# Reading a Binder Interface on a Bacterial RNase H Type-1 Domain

The binder covers a surface with three parts: an exposed β-strand edge, a neighboring helix, and a loop region rich in aromatic and nonpolar side chains. The target is a bacterial RNase H type-1 domain-containing protein, from a family known for cutting the RNA strand of RNA–DNA hybrids. The binder is a 91-residue miniprotein. All structures here are models, and every effect on binding is a computed estimate that no experiment has tested.

Target sequence: MQYRVHCDGASRGNPGESAAGVVIYDSYGAVTARISVRLGILTNNQAEYRAVLAGMQLVEQLRPTEVEFRLDSQLTVQQLSGHWKIKNEVLRELSIQIHNAAPPDATVRYTHVNRSENKLADLLANWALDHTSSENVFPTD

Starting binder sequence: EIKHLTYKEALEELKKNGYDEVPTITNKILAQALKNFSDASSSSDSSSSSSELSSLRAELEIENDGGKTVRLAIFDPSGKLILFMEFDIKQ

In silico complex, binder last:
């Protein structure tokens, strides 16, 4: 089963209050899962990596054979693909966690997309930061 | 149709309805989120994490319309949304 996973991290400051948004699409392009989660105080790059980790943990439950992660950060794509070195120790530890969370029988790829192609993931990343129990917290449309 | 539950009640409701995988992934994702929450408040032992879980509130909606959509929202005691998850389970 093939899935596309859009991820985005949001941070209100660098570092700042952060969250992750994840959208999983099946091979027909239909949304099959969505997540928004607060991550605490992180840098922009840490939030992006944590969004990928959350996406990997989520997609694992779908028992994929192929997973394509779509991110609007070229740095993150190239670092997680193994094409660029990760000098930052925190990001290197997160990259190890991301690879260890990957389903062992699945092919995982990372692809850069422009920001206009990642809007739902961005909306979800900001959703947890902007909503409380006094509001309708289930995103629709 | 939206149920307002404690965290543990929401996980039990999911298991009751045959969504055994959802509690596992929810706990896994929340463990990461609560780690940062714990670090920000105070440096306590594992009992602190268990107390934080028992104080969480949940909203759960399961729709049976041509398939099943599960929507789960988890809030901290102050009402901040910590986690929202949605799964379409049509097969």
């Amino acid at each position: 089963m093939q899935y596309r996973v859009h991820c985005d991290g949001a941070s209100r400051g660098n570092p700042g209050e952060s969250a992750a948004g994840v959208v999983i699409y099946d091979s027909y392009g239909a949304v099959t899962a969505r997540i928004s989660v607060r991550l605490g105080i992180l840098t922009n790059n840490q939030a992006e990596y944590r969004a990928v980790l959350a996406g990997m943990q989520l997609v694992e439950q779908l028992r994929p054979t192929e997973v394509e992660f779509r991110l609007d950060s070229q740095l993150t794509v190239q670092q997680l693909s193994g094409h660029w070195k990760i000098k930052n120790e925190v990001l290197r530890e997160l990259s190890i966690q991301i690879h260890n969370a990957a389903p062992p029988d699945a092919t995982v790829r990372y692809t850069h997309v422009n920001r206009s192609e990642n809007k739902l993931a961005d909306l979800l990343a900001n959703w947890a930061l902007d909503h409380t129990s006094s509001e309708n917290v289930f995103p629709t449309d | 149709e939206i149920k307002h539950l404690t965290y543990k009640e929401a996980l039990e409701e999911l298991k009751k309805n045959g969504y055994d995988e959802v509690p596992t992934i929810t706990n896994k994702i929340l463990a990461q989120a609560l780690k940062n929450f714990s670090d920000a408040s105070s440096s306590s032992d594992s009992s602190s994490s268990s107390s934080e879980l028992s104080s969480l509130r949940a909203e759960l909606e399961i729709e049976n319309d041509g398939g099943k959509t599960v929507r789960l929202a988890i809030f901290d005691p102050s009402g901040k949304l910590i986690l929202f998850m949605e799964f379409d389970i049509k097969q």

The binder's last strand, residues 82 to 88, pairs with target strand residues Thr32 to Arg38. Binder helix 2 lies near target Arg50 to Gln61, while strand 3 and the loop before strand 4 face target Trp127, His131 and Phe138. Each step below tests mutations on the running best, which at first is the starting design.

## Step 1: I29W/Q32Y/R71I/L81A

What happens when two helix 2 residues grow, strand 3 loses a charge, and the loop leucine shrinks?

Result: The combination is predicted to be neutral, so the running best stays. Ile29 touches target Val37; Trp29 instead reaches Ile35, Ala54, Leu58 and Gln57. Tyr32 keeps a hydrogen bond to Arg50, and Ile71 keeps Phe138. Ala81 retains Trp127 but loses packing on Ala128, His131 and Val137. Gains on the helix may offset that loss.

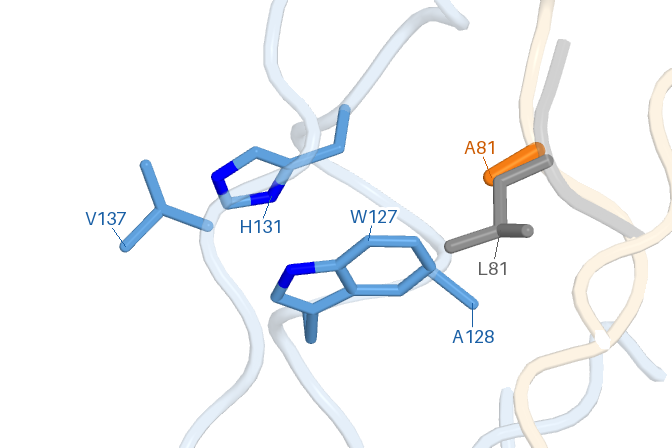
L81A beside target Trp127, Ala128, His131 and Val137, with the old side chain gray, the new one orange and the target's residues blue. Dashes in these pictures mark polar contacts in a single prediction; the text goes by what most predictions agree on, which may be fewer bonds.

## Step 2: L81V/F84Q

Can the loop residue be trimmed while strand 4 swaps an aromatic ring for a polar side chain?

Result: This pair is predicted to bind more weakly and is not kept. Leu81 packs on target Trp127, Ala128, His131 and Val137; Val81 keeps only its backbone hydrogen bond to Arg38. Gln84 gains a hydrogen bond to Trp127 but gives up Pro139. The lost nonpolar contact probably costs more than the new polar one returns.

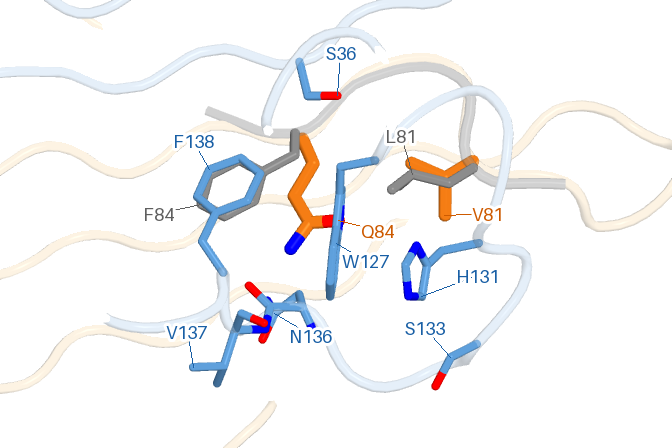
L81V and F84Q near target Trp127, His131, Val137 and Phe138.

## Step 3: A33E/E86M

Does helix 2 accept a new acid while strand 4 gives one up?

Result: Predicted affinity falls sharply, and the running best is unchanged. Glu86 forms a salt bridge with target Arg34. Met86 keeps the strand pairing and some packing there, but has no charge to offer. Position 33 makes only faint contact with the target either way. Losing the charge pair is a likely contributor, though the two mutations are not separated.

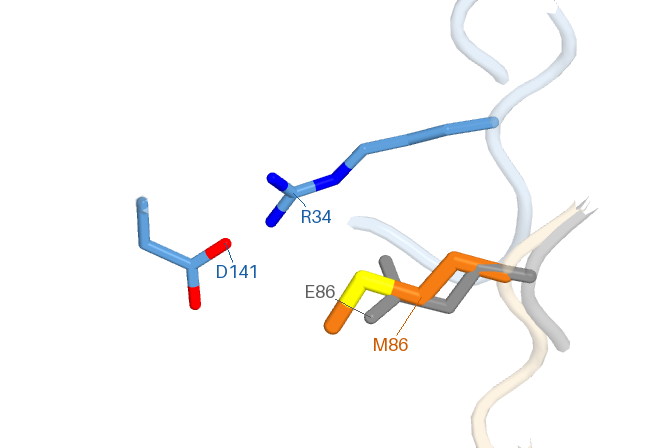
E86M beside target Arg34 and Asp141.

## Step 4: A73P/L81E/D88P

What if proline enters strands 3 and 4, and the loop leucine becomes an acid?

Result: The triple mutant is predicted to impair binding, so none of it carries forward. Ala73 loses its packing on target Phe138. Glu81 gains a hydrogen bond to His131 but loses Ala128 and Val137. Pro88 still touches Thr32 without the backbone pairing that Asp88 makes; proline lacks the backbone N–H this pairing often uses, which may contribute.

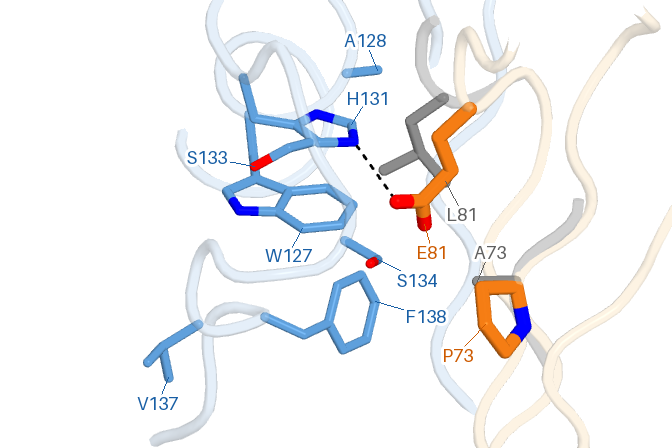
A73P and L81E near target Trp127, His131, Val137 and Phe138.

## Step 5: A40S/L81F/F87V

Now the loop leucine becomes aromatic, strand 4 loses a ring at 87, and a loop alanine turns polar. How does the balance fall?

Result: The set is predicted to improve binding, and all three mutations join the running best. Phe81 packs on target Ser36, Arg38, Trp127, Ala128 and His131, though it gives up Val137 and a backbone pairing with His131. Val87 touches Ala33 and Leu58 more lightly than Phe87 does, and residue 40 has no steady contact before or after. The broader aromatic surface at 81 may help, but the step does not isolate it.

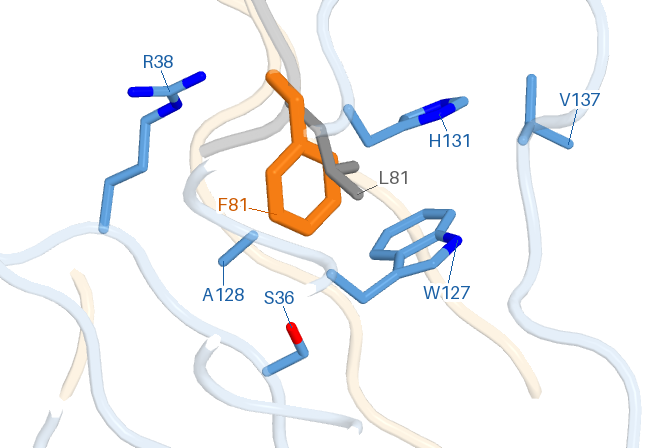
L81F beside target Ser36, Arg38, Trp127, Ala128 and His131.

## Step 6: R71Y/I82L/L83V/F84V

How much reshaping can strand 4 take, with a ring added on strand 3?

Result: These four together are predicted to be strongly deleterious, and the running best stands. Backbone pairing at 82 and 84 survives. Phe84, however, packs on target Arg34, Ser36, Phe138 and Pro139, whereas the smaller Val84 keeps only Phe138 and adds Trp127. Tyr71 loses Phe138 too, while Val83 still packs on Val37. Reduced contact around Phe138 is a plausible cause.

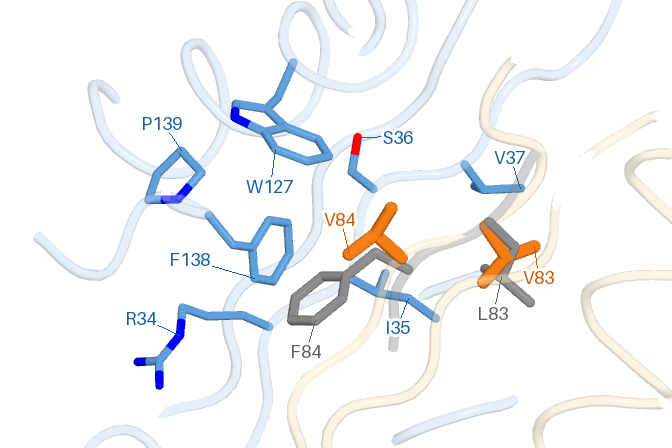
L83V and F84V near target Ser36, Val37, Trp127 and Phe138.

## Step 7: F37I/E59I/E61K

Would a smaller residue at the end of helix 2 suit the target, alongside two strand 2 mutations that remove acids?

Result: The trio is predicted to destabilize the complex and is set aside. Phe37 packs on target Arg38, Leu39 and Gly40; Ile37 keeps only Arg38. Ile59 gains packing on Val137, and Lys61 still packs on Phe138, which binder Ile2 no longer touches. These mixed contacts do not settle which mutation matters.

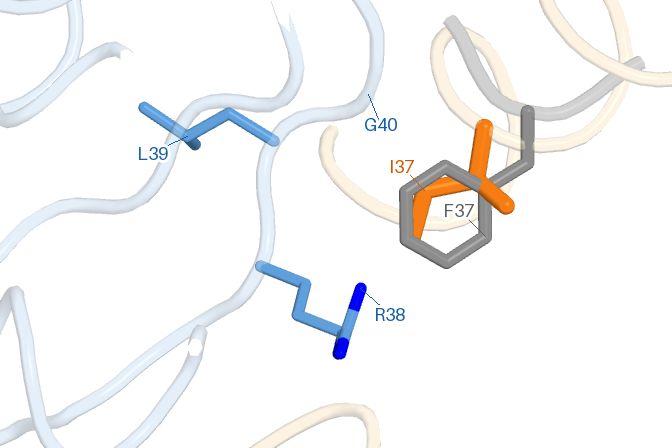
F37I beside target Arg38, Leu39 and Gly40.

## Step 8: E21M/F75Y

What does a hydroxyl on the strand 3 ring do, together with a nonpolar side chain near the start of helix 2?

Result: The pair is predicted to bind more tightly, and both mutations are carried forward. Phe75 barely meets target Ser134, whereas Tyr75 packs on His131 and hydrogen-bonds to it. Met21 packs on Gln61, which Glu21 only grazes. Either gain could contribute, and the step does not divide the credit.

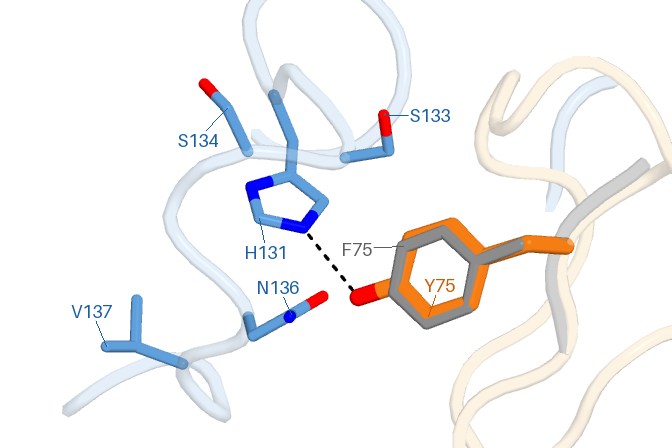
F75Y near target His131, Ser133 and Ser134.

## Step 9: F37I/I82V/D88F

Can the helix end and both ends of strand 4 change at once?

Result: Predicted affinity is essentially unchanged, and the running best remains as it is. Ile37 keeps target Arg38 but not Leu39 or Gly40. Val82 and Phe88 preserve their backbone pairings with Arg38 and Thr32, and Phe88 still packs on Thr32. The preserved strand pairing fits the neutral outcome.

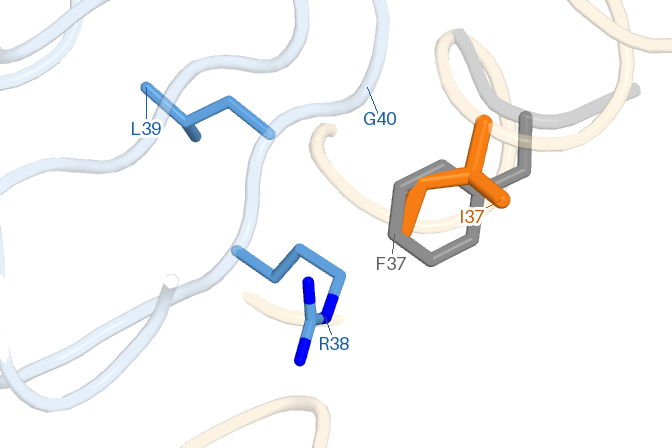
F37I beside target Arg38, Leu39 and Gly40.

## Step 10: Y75R/L83K/F84Y

Will strands 3 and 4 tolerate two positive charges and an added hydroxyl?

Result: This set is predicted to bind far more weakly, so the running best holds. Before the change, Tyr75 meets target His131, Leu83 packs on Val37, and Phe84 packs on Arg34, Ser36, Phe138 and Pro139. The variant's modeled placement is too uncertain for its contacts to be read. Charge in place of nonpolar Leu83 is one likely problem.

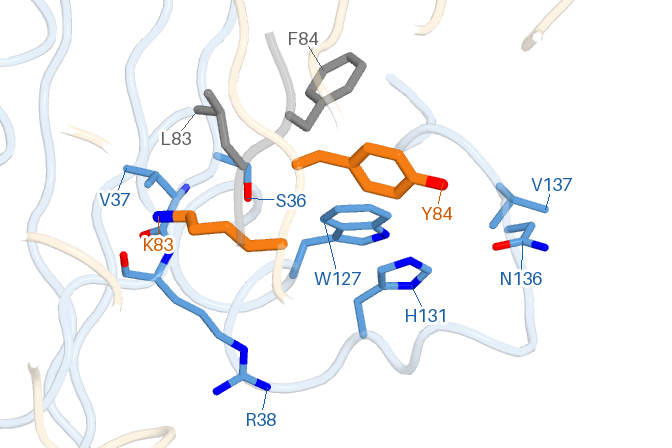
L83K and F84Y laid onto the earlier design's pose, near target Ser36, Val37, Trp127 and His131.

## Step 11: I29L/L72Y

Does it matter how helix 2's nonpolar side chain is branched, when strand 3 also gains a ring?

Result: Predicted affinity drops steeply, and neither mutation is kept. Ile29 packs on target Val37 and Ala54; Leu29 keeps only Ala54. Residue 72 touches Phe138 lightly in both versions. Binder Lys28 and Met85 also lose contacts with Gln57 and Leu58, but these modest changes do not fully explain so large a fall.

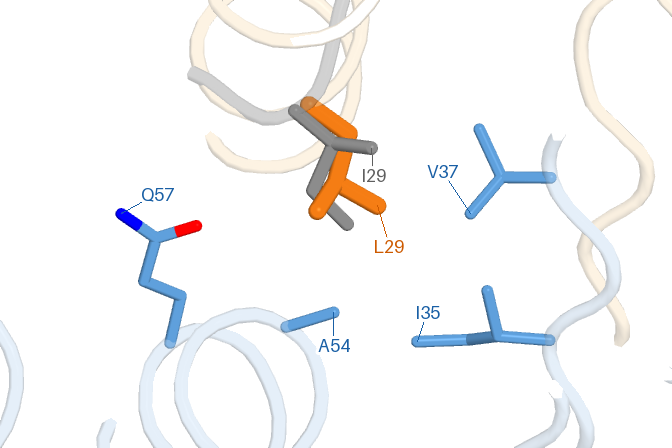
I29L near target Ile35, Val37, Ala54 and Gln57.

## Step 12: F37I/I82V

What remains when the helix end and the start of strand 4 are trimmed without a third mutation?

Result: The double mutant is predicted to be neutral and does not replace the running best. Ile37 again keeps target Arg38 while losing Leu39 and Gly40, and Val82 keeps its backbone pairing with Arg38. Binder Asn36 and Ser40 each gain a hydrogen bond to the backbone of Ile41, which may compensate for the smaller side chain.

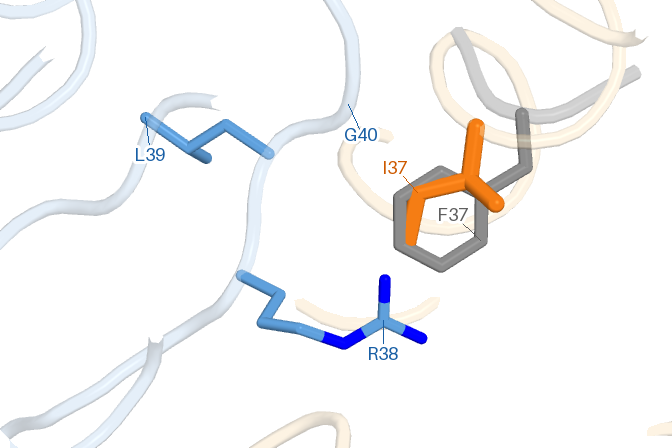
F37I beside target Arg38, Leu39 and Gly40.

## Step 13: E86R/D88S

Can strand 4 reverse its charge at 86 and lose the one at 88?

Result: The pair is predicted to be deleterious, leaving the running best in place. Glu86 has a salt bridge with target Arg34; Arg86 puts like charge there, though it finds a new salt bridge with Asp141. Ser88 keeps the backbone pairing with Thr32 but not the packing. Repulsion at Arg34 probably contributes.

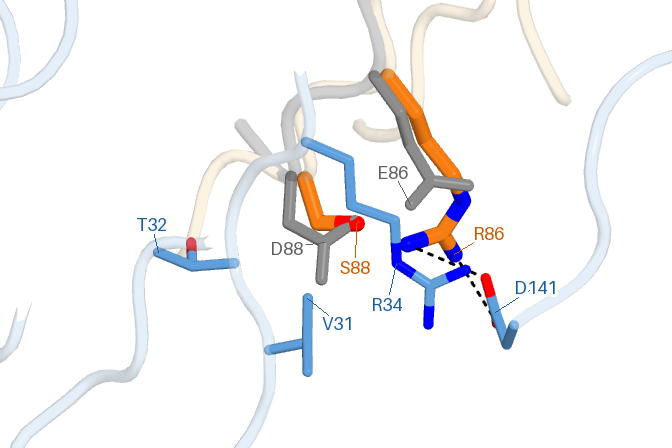
E86R and D88S near target Thr32, Arg34 and Asp141.

## Step 14: N36S/S49I/K68T/L72A

What follows from a smaller polar residue on helix 2, plus three mutations at positions with little or no target contact?

Result: The group is predicted to stabilize the complex, and all four mutations enter the running best. Ser36 keeps the hydrogen bond to the backbone of target Leu39 and adds one to Arg50. Positions 49 and 68 have no steady contact, and Ala72 grazes Phe138 much as Leu72 does. The added hydrogen bond may help, but no single mutation can be credited.

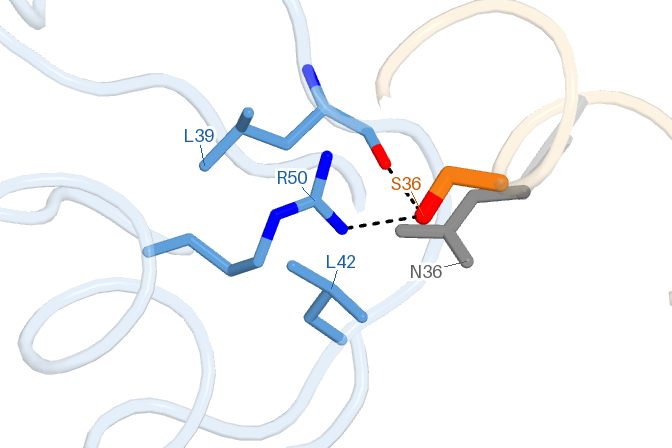
N36S beside target Leu39, Leu42 and Arg50.

## Step 15: M21L/L83N

What if helix 2 keeps a nonpolar residue at 21 while strand 4 turns polar at 83?

Result: This pair is predicted to impair binding severely, and the running best stays. Met21 packs on target Gln61 and Leu83 on Val37, but the variant's position is too poorly defined to show what replaces them. Polar Asn83 facing Val37 is the likelier burden, an inference the paired test cannot confirm.

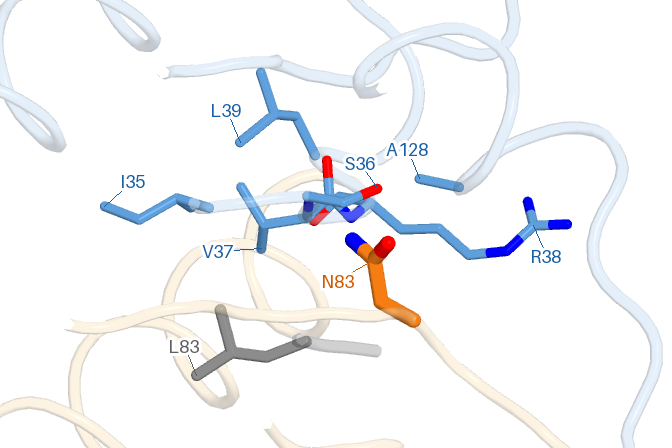
L83N laid onto the earlier design's pose, near target Ile35, Val37 and Leu39.

## Step 16: F37I/L53M/K80E

Does an acid in the loop fare differently beside a target arginine?

Result: No clear change in affinity is predicted, so the running best is retained. Lys80 packs on target Arg38 despite their like charges; Glu80 removes the repulsion but makes no steady contact. Ile37 keeps Leu39 alone, and residue 53 touches nothing steadily. Relief and loss may roughly cancel.

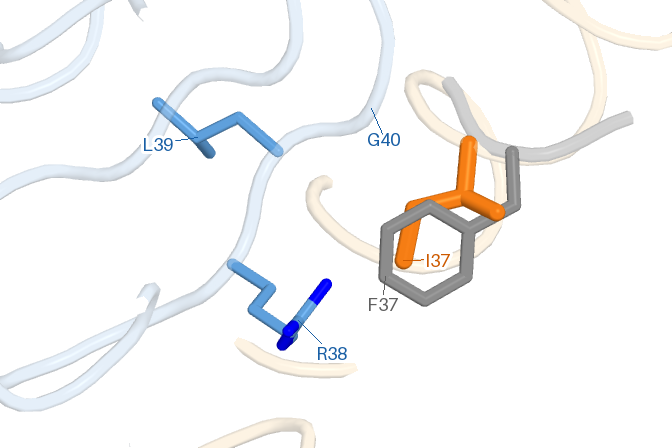
F37I beside target Arg38, Leu39 and Gly40.

## Step 17: I25A/F37I/I82V

Can helix 2 be trimmed at 25 as well as 37, with valine at 82?

Result: The triple mutant is predicted to be neutral, and the running best is not replaced. Ala25 keeps target Leu58 but loses Gln61. Ile37 retains Arg38 and Leu39, and Val82 retains its backbone pairing. Binder Lys28 gains a salt bridge with Glu60, which may offset some lost packing.

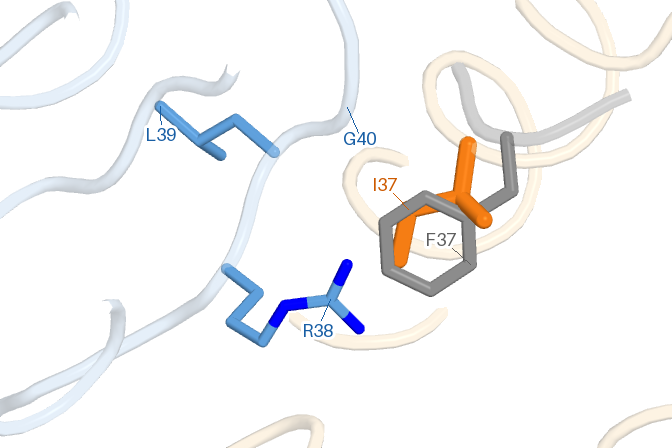
F37I beside target Arg38, Leu39 and Gly40.

## Step 18: Q32Y/F81I/F84K

What if both aromatic residues flanking the start of strand 4 are replaced, while helix 2 gains a ring?

Result: The combination is predicted to be highly deleterious and is not adopted. Phe81 packs on target Ser36, Trp127, Ala128 and His131, and Phe84 on Arg34, Ser36, Phe138 and Pro139. The variant has no dependable modeled placement, so its own contacts stay unknown. Losing both rings, one to a charged lysine, is a reasonable suspect.

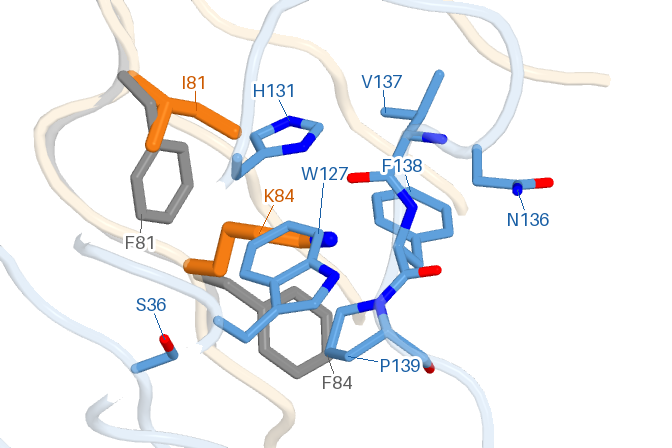
F81I and F84K laid onto the earlier design's pose, near target Trp127, His131, Phe138 and Pro139.

## The final design

The overall best is the design reached at step 14. It carries E21M, N36S, A40S, S49I, K68T, L72A, F75Y, L81F and F87V, and is predicted to bind far more tightly than the start.

Final binder sequence: EIKHLTYKEALEELKKNGYDMVPTITNKILAQALKSFSDSSSSSDSSSISSELSSLRAELEIENDGGTTVRAAIYDPSGKFILFMEVDIKQ

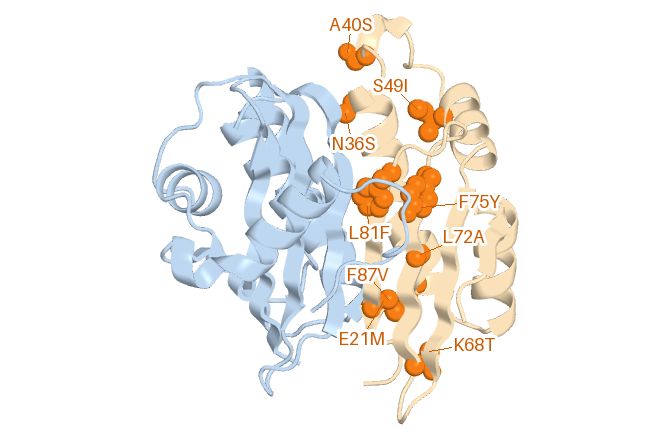
The whole final complex, with the target pale blue, the binder pale orange and the changed side chains as orange spheres.

## What this target wants from a binder

The predictions favor a strand that pairs with target Thr32 to Arg38 and carries the right side chains. Position 84 favors Phe against Phe138 and Pro139: Gln, Val, Tyr and Lys all appear in weaker combinations. Position 83 favors nonpolar Leu against Val37, with Lys and Asn in sharply weaker sets. Position 86 favors Glu opposite Arg34; both sets that remove its negative charge fare worse.

Around Trp127 and His131, Phe81 and Tyr75 belong to improved combinations. At 81, sets with Val, Glu or Ile lose ground, although one with Ala is neutral. On helix 2, Met21 and Ser36 also arrive in improved sets, offering nonpolar contact to Gln61 and hydrogen bonds near Arg50.

Some positions look forgiving. F37I/I82V is neutral, and adding D88F or I25A leaves it so. The predictions advise against positive charge facing Arg34, polar or charged residues facing Val37, and proline in the pairing strands. Because mutations came in groups, these remain preferences to test, not rules.